Q: The target is Multiubiquitin, with this sequence: MTEIASPHISTPRIMVLKVQPGTPPFRIVEIDGEMVCEATGITDVLQVAAVCGITVRDLDDPDVVRWVGGDKFTWLPH
The starting binder is an antibody Fv: VH: EVQLVESGAEVKKPGSSVKVSCKASGGIFSKFVISWVRQAPGQGLEWMGRIAVVFGGTRYAQKFQGRVTITADESTSTAYMELSSLRSEDTAVYYCARGKKLIITPRWHYWGQGTTVTVSS VL: QSALTQPASVSGSLGQSVTISCTGTSSDIGGGNPMSWYQQHPGKAPNLMIYDTNRASGVSNRFSGSKSGNTASLTISGLQAEDEADYYCSSRDSDYNAVFGGGTKLTVL

Predicted complex (target, then binder):
Amino acid sequence: MTEIASPHISTPRIMVLKVQPGTPPFRIVEIDGEMVCEATGITDVLQVAAVCGITVRDLDDPDVVRWVGGDKFTWLPH
Amino acid sequence: EVQLVESGAEVKKPGSSVKVSCKASGGIFSKFVISWVRQAPGQGLEWMGRIAVVFGGTRYAQKFQGRVTITADESTSTAYMELSSLRSEDTAVYYCARGKKLIITPRWHYWGQGTTVTVSS
Amino acid sequence: QSALTQPASVSGSLGQSVTISCTGTSSDIGGGNPMSWYQQHPGKAPNLMIYDTNRASGVSNRFSGSKSGNTASLTISGLQAEDEADYYCSSRDSDYNAVFGGGTKLTVL
């Protein structure tokens, strides 16, 4: 196979920011660079993605979601 | 056509509550973030809080925490703001407002006509 | 909570330009947070004019917005009588609350 593949530019549409203090603690969700909600768990991320027409087959797929300052199981400070 | 239509003017006594409605049209209600903004006579605009309809998530300005409740009814495409323990300084015009898309940024393209709430003895 | 500071009033002559300032802090405007400008005529709801540096639909190109450091500015060129109104800036503070400036009354001389 001698074909040269084009470089991939991966820009996930969903970004989940670090845990913020609150009652309860929350993470800001960005979609396409816009802050869209204060999520308190994975369910909120999936709901807002669905409303925005984004199919999430795997929350661990870095082409779909970028997790900042903690993984998908990080919803409490410390 | 996009509209936010609010309920009619209210006259209330101190210590009571008021519940203002905001019926939204022209879009998918679950995609709206509805904010409430008030303006006392001769005063500036003051943000009270918001609701993200998709999951009912609310955020309230600290000044109103404990007195304000914002809700949404998807079956009627209507948001509500209830303010309790009313005082004379709560006399104001109450607006609902929203943007064109699901964002919490204060970028509100659409405003209700305003609801006058008068608190007097 | 962060407060956005606007002059209480500004004035300008017909056909001239005026700039209305909105000064915040590093935790709102200076933090790269988005901001908006609203025009309000007496007895009417506010009307979105500018969001970030974009004009809202139907807004004259006489209106422009800019932001530098902790300060956002609304510039209105070619002043007309109907520009006489109250102007509010708005942004998001570090607690993710929306905040407004105190408002600026524009008088057209």
What does the site look like?

A: Target strands contribute Ile28 and the stretch from Glu34 to Ala39, where acidic Glu34 and Glu38 flank nonpolar Met35, Val36 and Cys37. Asp44, Gln47, Val48, Val51 and Cys52 are helical, and Gln20 and Phe26 lie in loops. Binder residues are marked HC or LC for the heavy or light chain, each numbered sequentially. All structures and binding effects here are computed and would need confirming by experiment.

Q: Does HC p.Lys31Leu, in CDR-H1, enhance binding?

A: No, predicted binding is diminished. The lysine rests against target Val51. Leucine might seem a natural partner for valine, but it cannot be placed reliably, so the contacts leave the loss unexplained.

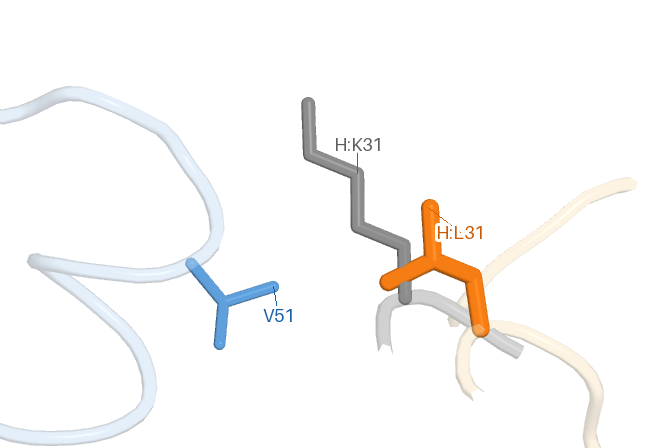
HC p.Lys31Leu near target Val51, with the old side chain gray, the new one orange and target residues blue. The close-ups each come from a single predicted structure, whose polar contacts are dashed; some don't hold up in repeat predictions, and the text doesn't count them.

Q: How would HC p.Ile104Val, in CDR-H3, change engagement?

A: It is predicted to weaken engagement. The isoleucine lies against target Met35, and their backbones share a hydrogen bond. Valine is one carbon smaller and may fill the space less well, though its position is uncertain. The start remains the running best.

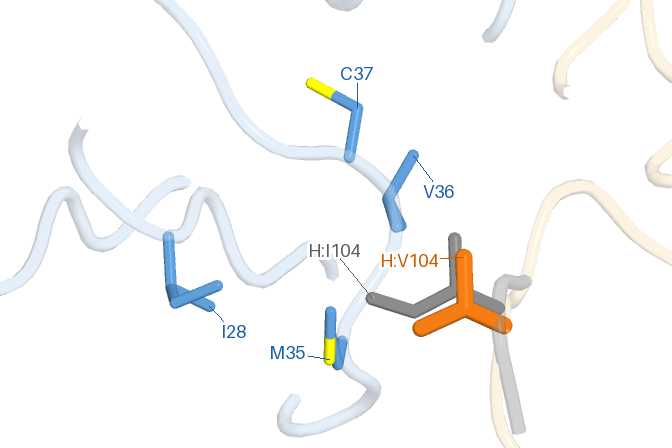
HC p.Ile104Val with target Ile28, Met35, Val36 and Cys37.

Q: What's HC p.Phe55Leu, in CDR-H2, likely to do?

A: Likely enhance binding greatly, and it becomes the running best. Phenylalanine touches target Cys37 and Asp44; leucine keeps both and adds Gln47 and Val48. A branched side chain probably fits between strand and helix better than a flat ring. Meanwhile, HC Arg59 picks up target Phe26, and HC Val54 lets go of target Gln47.

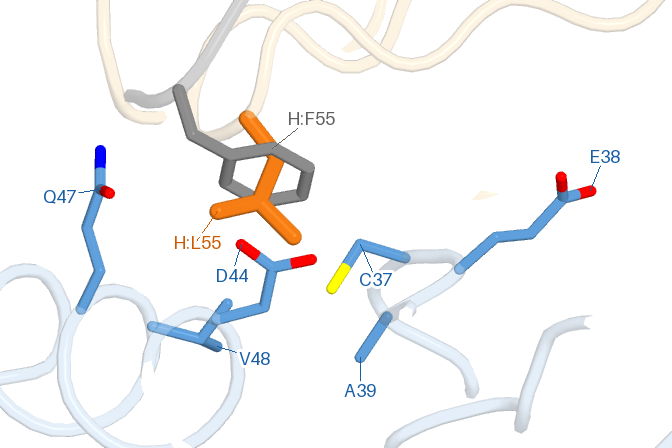
HC p.Phe55Leu with target Cys37, Asp44, Gln47 and Val48.

Q: Is HC p.Ile103Ser, in CDR-H3, a gain-of-affinity mutation?

A: Yes, predicted affinity improves, and it is carried forward. Isoleucine only leans on target Glu34. Serine keeps that contact and hydrogen-bonds to both Glu34 and the target's Met35 backbone, while HC Lys101 gains packing against the same glutamate. A small hydroxyl side chain seems better suited to this charged spot.

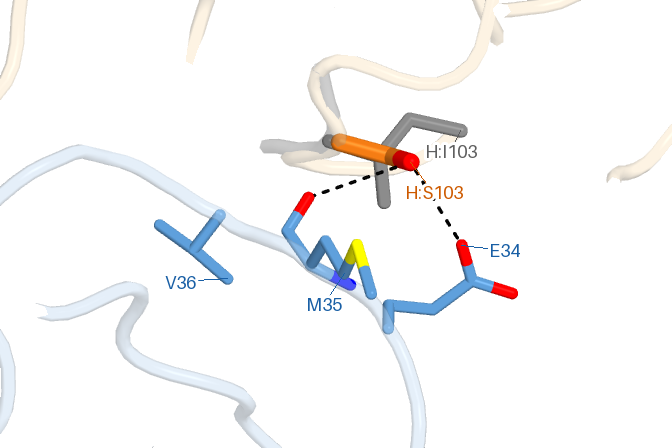
HC p.Ile103Ser with target Glu34, Met35 and Val36.

Q: Does HC p.Val54Ser, in CDR-H2, leave binding intact?

A: No, it severely impairs modelled binding. Valine contacts target Cys37, Val48 and Val51, and its backbone hydrogen-bonds to Gln47. Serine retains only that bond and Val51, and HC Leu55 also loses target Val48. A new hydrogen bond from HC Thr105 to target Glu34 apparently cannot offset the lost nonpolar packing.

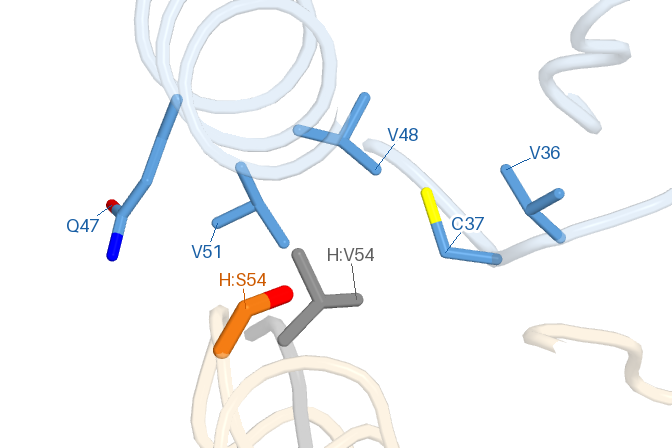
HC p.Val54Ser with target Cys37, Gln47, Val48 and Val51.

Q: Is binding lower or higher after HC p.Ala52Leu, in the same loop?

A: Neither; the prediction is essentially the same, so alanine stays. It grazes target Val36 and Cys37. Leucine settles against Cys37, as does HC Ile104, but HC Val54 loses target Cys37, Val48 and its bond to Gln47. The gains and losses plausibly cancel.

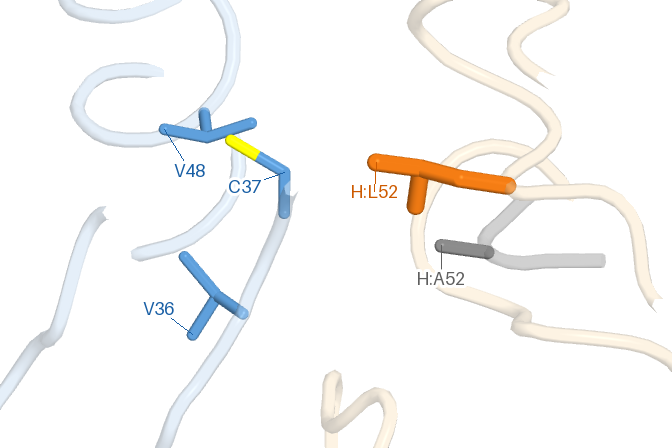
HC p.Ala52Leu with target Val36, Cys37 and Val48.

Q: Is binding enhanced by HC p.Ile104Tyr?

A: No, computed binding is sharply diminished. Tyrosine keeps isoleucine's interactions with target Met35, adds Ile28 and Val36 through Glu38, and hydrogen-bonds to the Glu38 backbone. Yet HC Val54 loses target Cys37, HC Ser103 its bond to target Met35, and LC Tyr96 its contact with target Phe26. The bulky ring may make its contacts at its neighbours' expense.

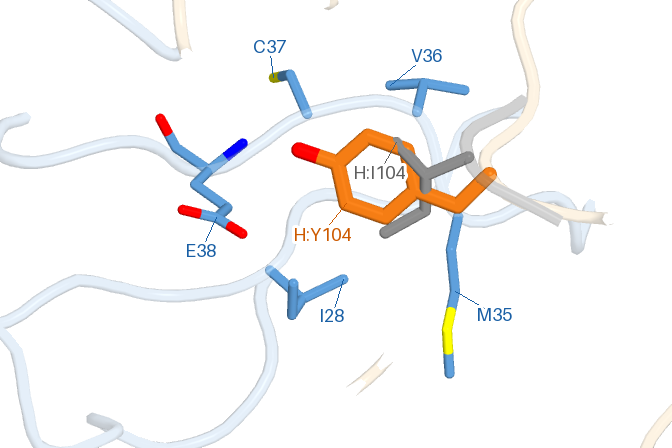
HC p.Ile104Tyr with target Ile28 and Met35 through Glu38.

Q: How would LC p.Tyr96Pro, in CDR-L3, change engagement?

A: It weakens predicted engagement. Tyrosine spans target Gln20, Phe26, Ile28 and Met35, whereas proline reaches only Ile28, and HC Ser103 loses its bond to the target's Met35 backbone. Proline is probably too compact to cover this patch.

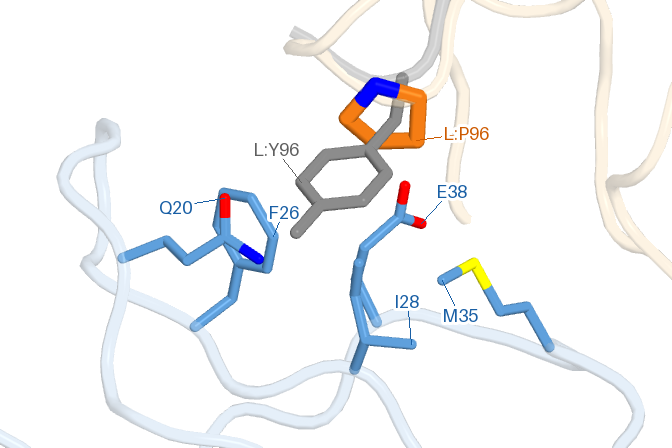
LC p.Tyr96Pro with target Gln20, Phe26, Ile28 and Met35.

Q: What's HC p.Leu102Met, in CDR-H3, likely to do to binding?

A: Likely enhance it, and the mutation joins the running best. Going into this round, leucine contacts just target Val36. Methionine holds Val36 and also reaches Cys52, presumably because its longer, flexible chain can extend to the helix while remaining nonpolar.

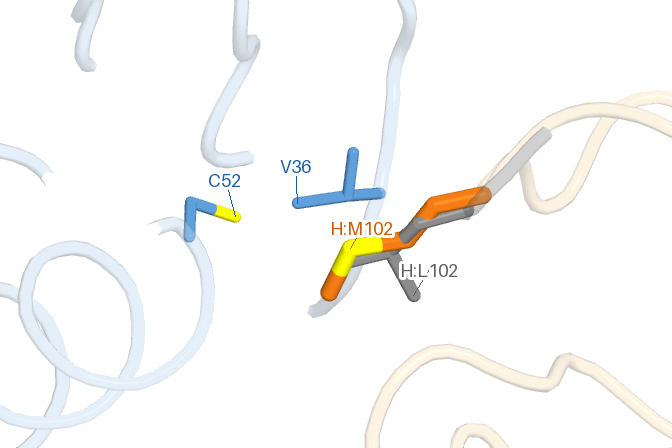
HC p.Leu102Met with target Val36 and Cys52.

Q: Is HC p.Leu55Tyr a gain-of-affinity mutation?

A: No, it reduces predicted affinity. Tyrosine keeps target Cys37 and hydrogen-bonds to the Glu38 backbone, but gives up leucine's contacts with Asp44, Gln47 and Val48. HC Val54 also loses target Cys37 and its Gln47 bond, and HC Met102 loses target Cys52. As with phenylalanine, a ring seems to fit poorly here.

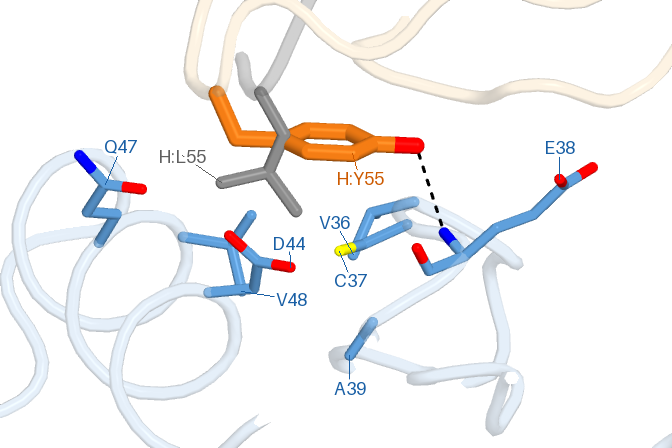
HC p.Leu55Tyr with target Cys37, Glu38, Asp44, Gln47 and Val48.

Q: Does HC p.Gly57Thr, in CDR-H2, leave binding intact?

A: Yes, modelled binding is essentially untouched. Glycine makes no lasting contact, and threonine merely brushes target Cys37 and Glu38, apparently too lightly to matter. Glycine stays.

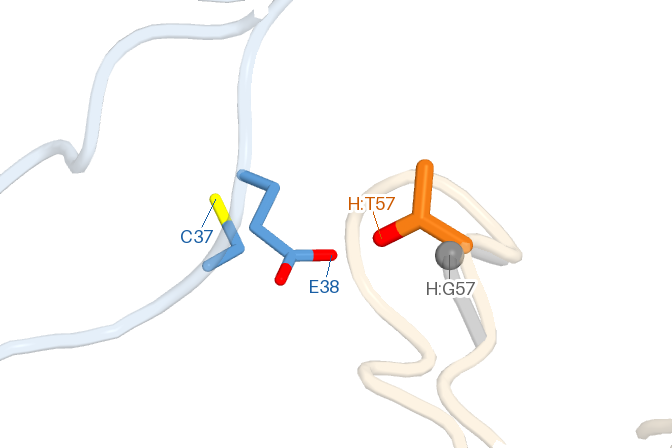
HC p.Gly57Thr with target Cys37 and Glu38.

Q: Is binding lower or higher after HC p.Val54Leu?

A: Lower, by prediction. Leucine touches target Gln47, Val48 and Val51, but lacks valine's Cys37 contact and backbone bond to Gln47. HC Met102 loses target Cys52, and HC Lys101 stops packing against target Glu34, although HC Thr105 gains a hydrogen bond there. Taken with the serine round, this suggests that both size and nonpolar character matter.

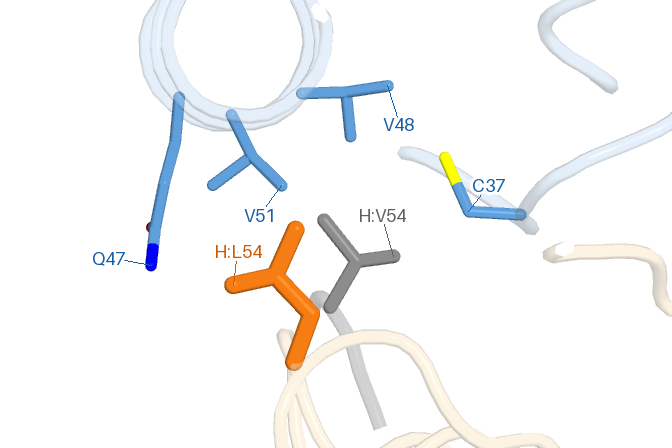
HC p.Val54Leu with target Cys37, Gln47, Val48 and Val51.

Q: Does LC p.Asp28Asn, in CDR-L1, enhance binding?

A: No, predicted binding is essentially unaltered, and aspartate stays. Neither residue touches the target consistently, which may be why removing the charge matters little.

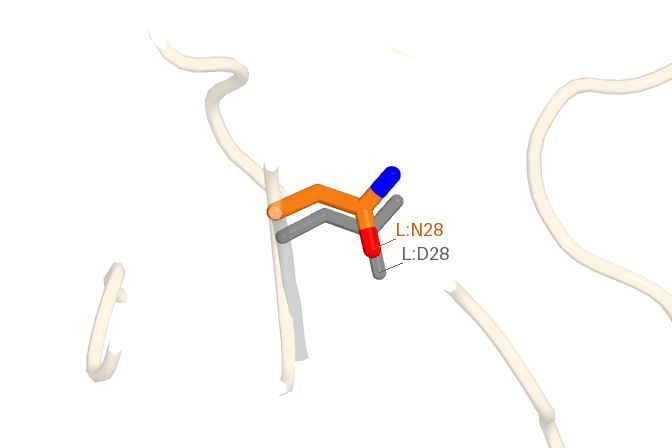
LC p.Asp28Asn, with no target residue near enough to draw.

Q: How would HC p.Lys31Asp change engagement?

A: It is expected to weaken engagement greatly. Aspartate scarcely reaches target Val51, where lysine rests. HC Lys101 also loses its packing and salt bridge with target Glu34, though HC Thr105 gains a hydrogen bond to it. Swapping positive for negative charge may be costly against an acidic site, and the setback with neutral leucine also fits a role for lysine's charge.

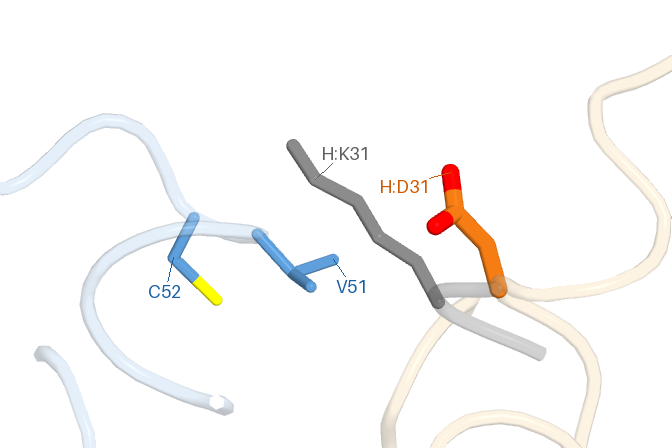
HC p.Lys31Asp with target Val51 and Cys52.

Q: What's HC p.Arg107His, in CDR-H3, likely to do?

A: Likely nothing to binding, so arginine stays. Its salt bridge to target Glu34 disappears, and histidine forms no stable contact in its place. The contacts don't explain this tolerance, though HC Lys101 and HC Ser103 may satisfy that glutamate well enough.

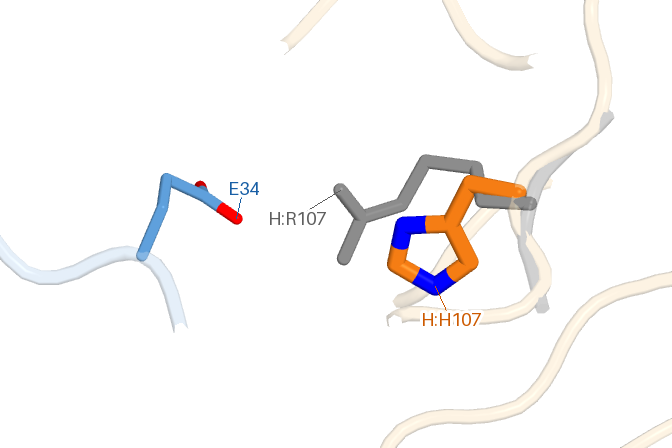
HC p.Arg107His with target Glu34.

Q: Which design is best overall?

A: The one combining HC p.Phe55Leu, HC p.Ile103Ser and HC p.Leu102Met. It is predicted to bind far better than the start, with a confidently modelled interface. Its sequence is: VH: EVQLVESGAEVKKPGSSVKVSCKASGGIFSKFVISWVRQAPGQGLEWMGRIAVVLGGTRYAQKFQGRVTITADESTSTAYMELSSLRSEDTAVYYCARGKKMSITPRWHYWGQGTTVTVSS VL: QSALTQPASVSGSLGQSVTISCTGTSSDIGGGNPMSWYQQHPGKAPNLMIYDTNRASGVSNRFSGSKSGNTASLTISGLQAEDEADYYCSSRDSDYNAVFGGGTKLTVL

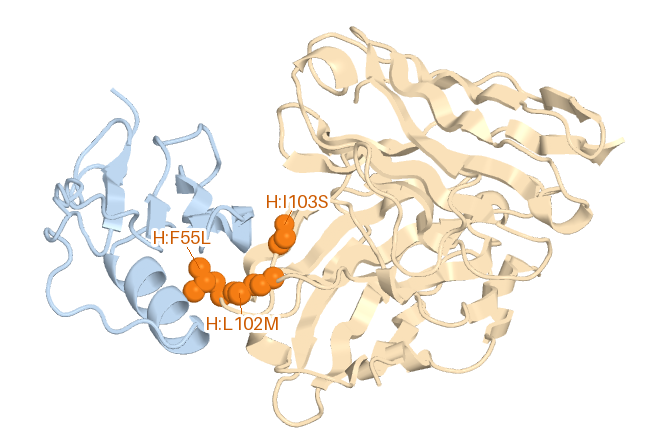
The whole final complex, with the target pale blue, the binder pale orange and side chains that differ from the start as orange spheres.

Q: So what does this target want from a binder?

A: The predictions favor well-sized, nonaromatic hydrophobic side chains between strand and helix: HC Val54 and HC Leu55 around target Cys37 and Val48, and HC Met102 across target Val36 and Cys52. Around target Met35, they favor HC Ile104, paired backbone to backbone, and the broad ring of LC Tyr96, with LC Arg92 also in contact.

The acidic positions suit polar or positive partners. HC Ser103 and HC Lys101 meet target Glu34, while HC Arg50 and HC Arg59, neither of them varied, form salt bridges with target Glu38. HC Lys31 is preferred beside target Val51, whereas the HC Arg107 salt bridge appears dispensable.

The predictions argue against aromatic rings at HC 55, serine or leucine at HC 54, valine or tyrosine at HC 104, proline at LC 96, and leucine or especially aspartate at HC 31. They also warn against added bulk that gains contacts while costing neighbouring residues theirs.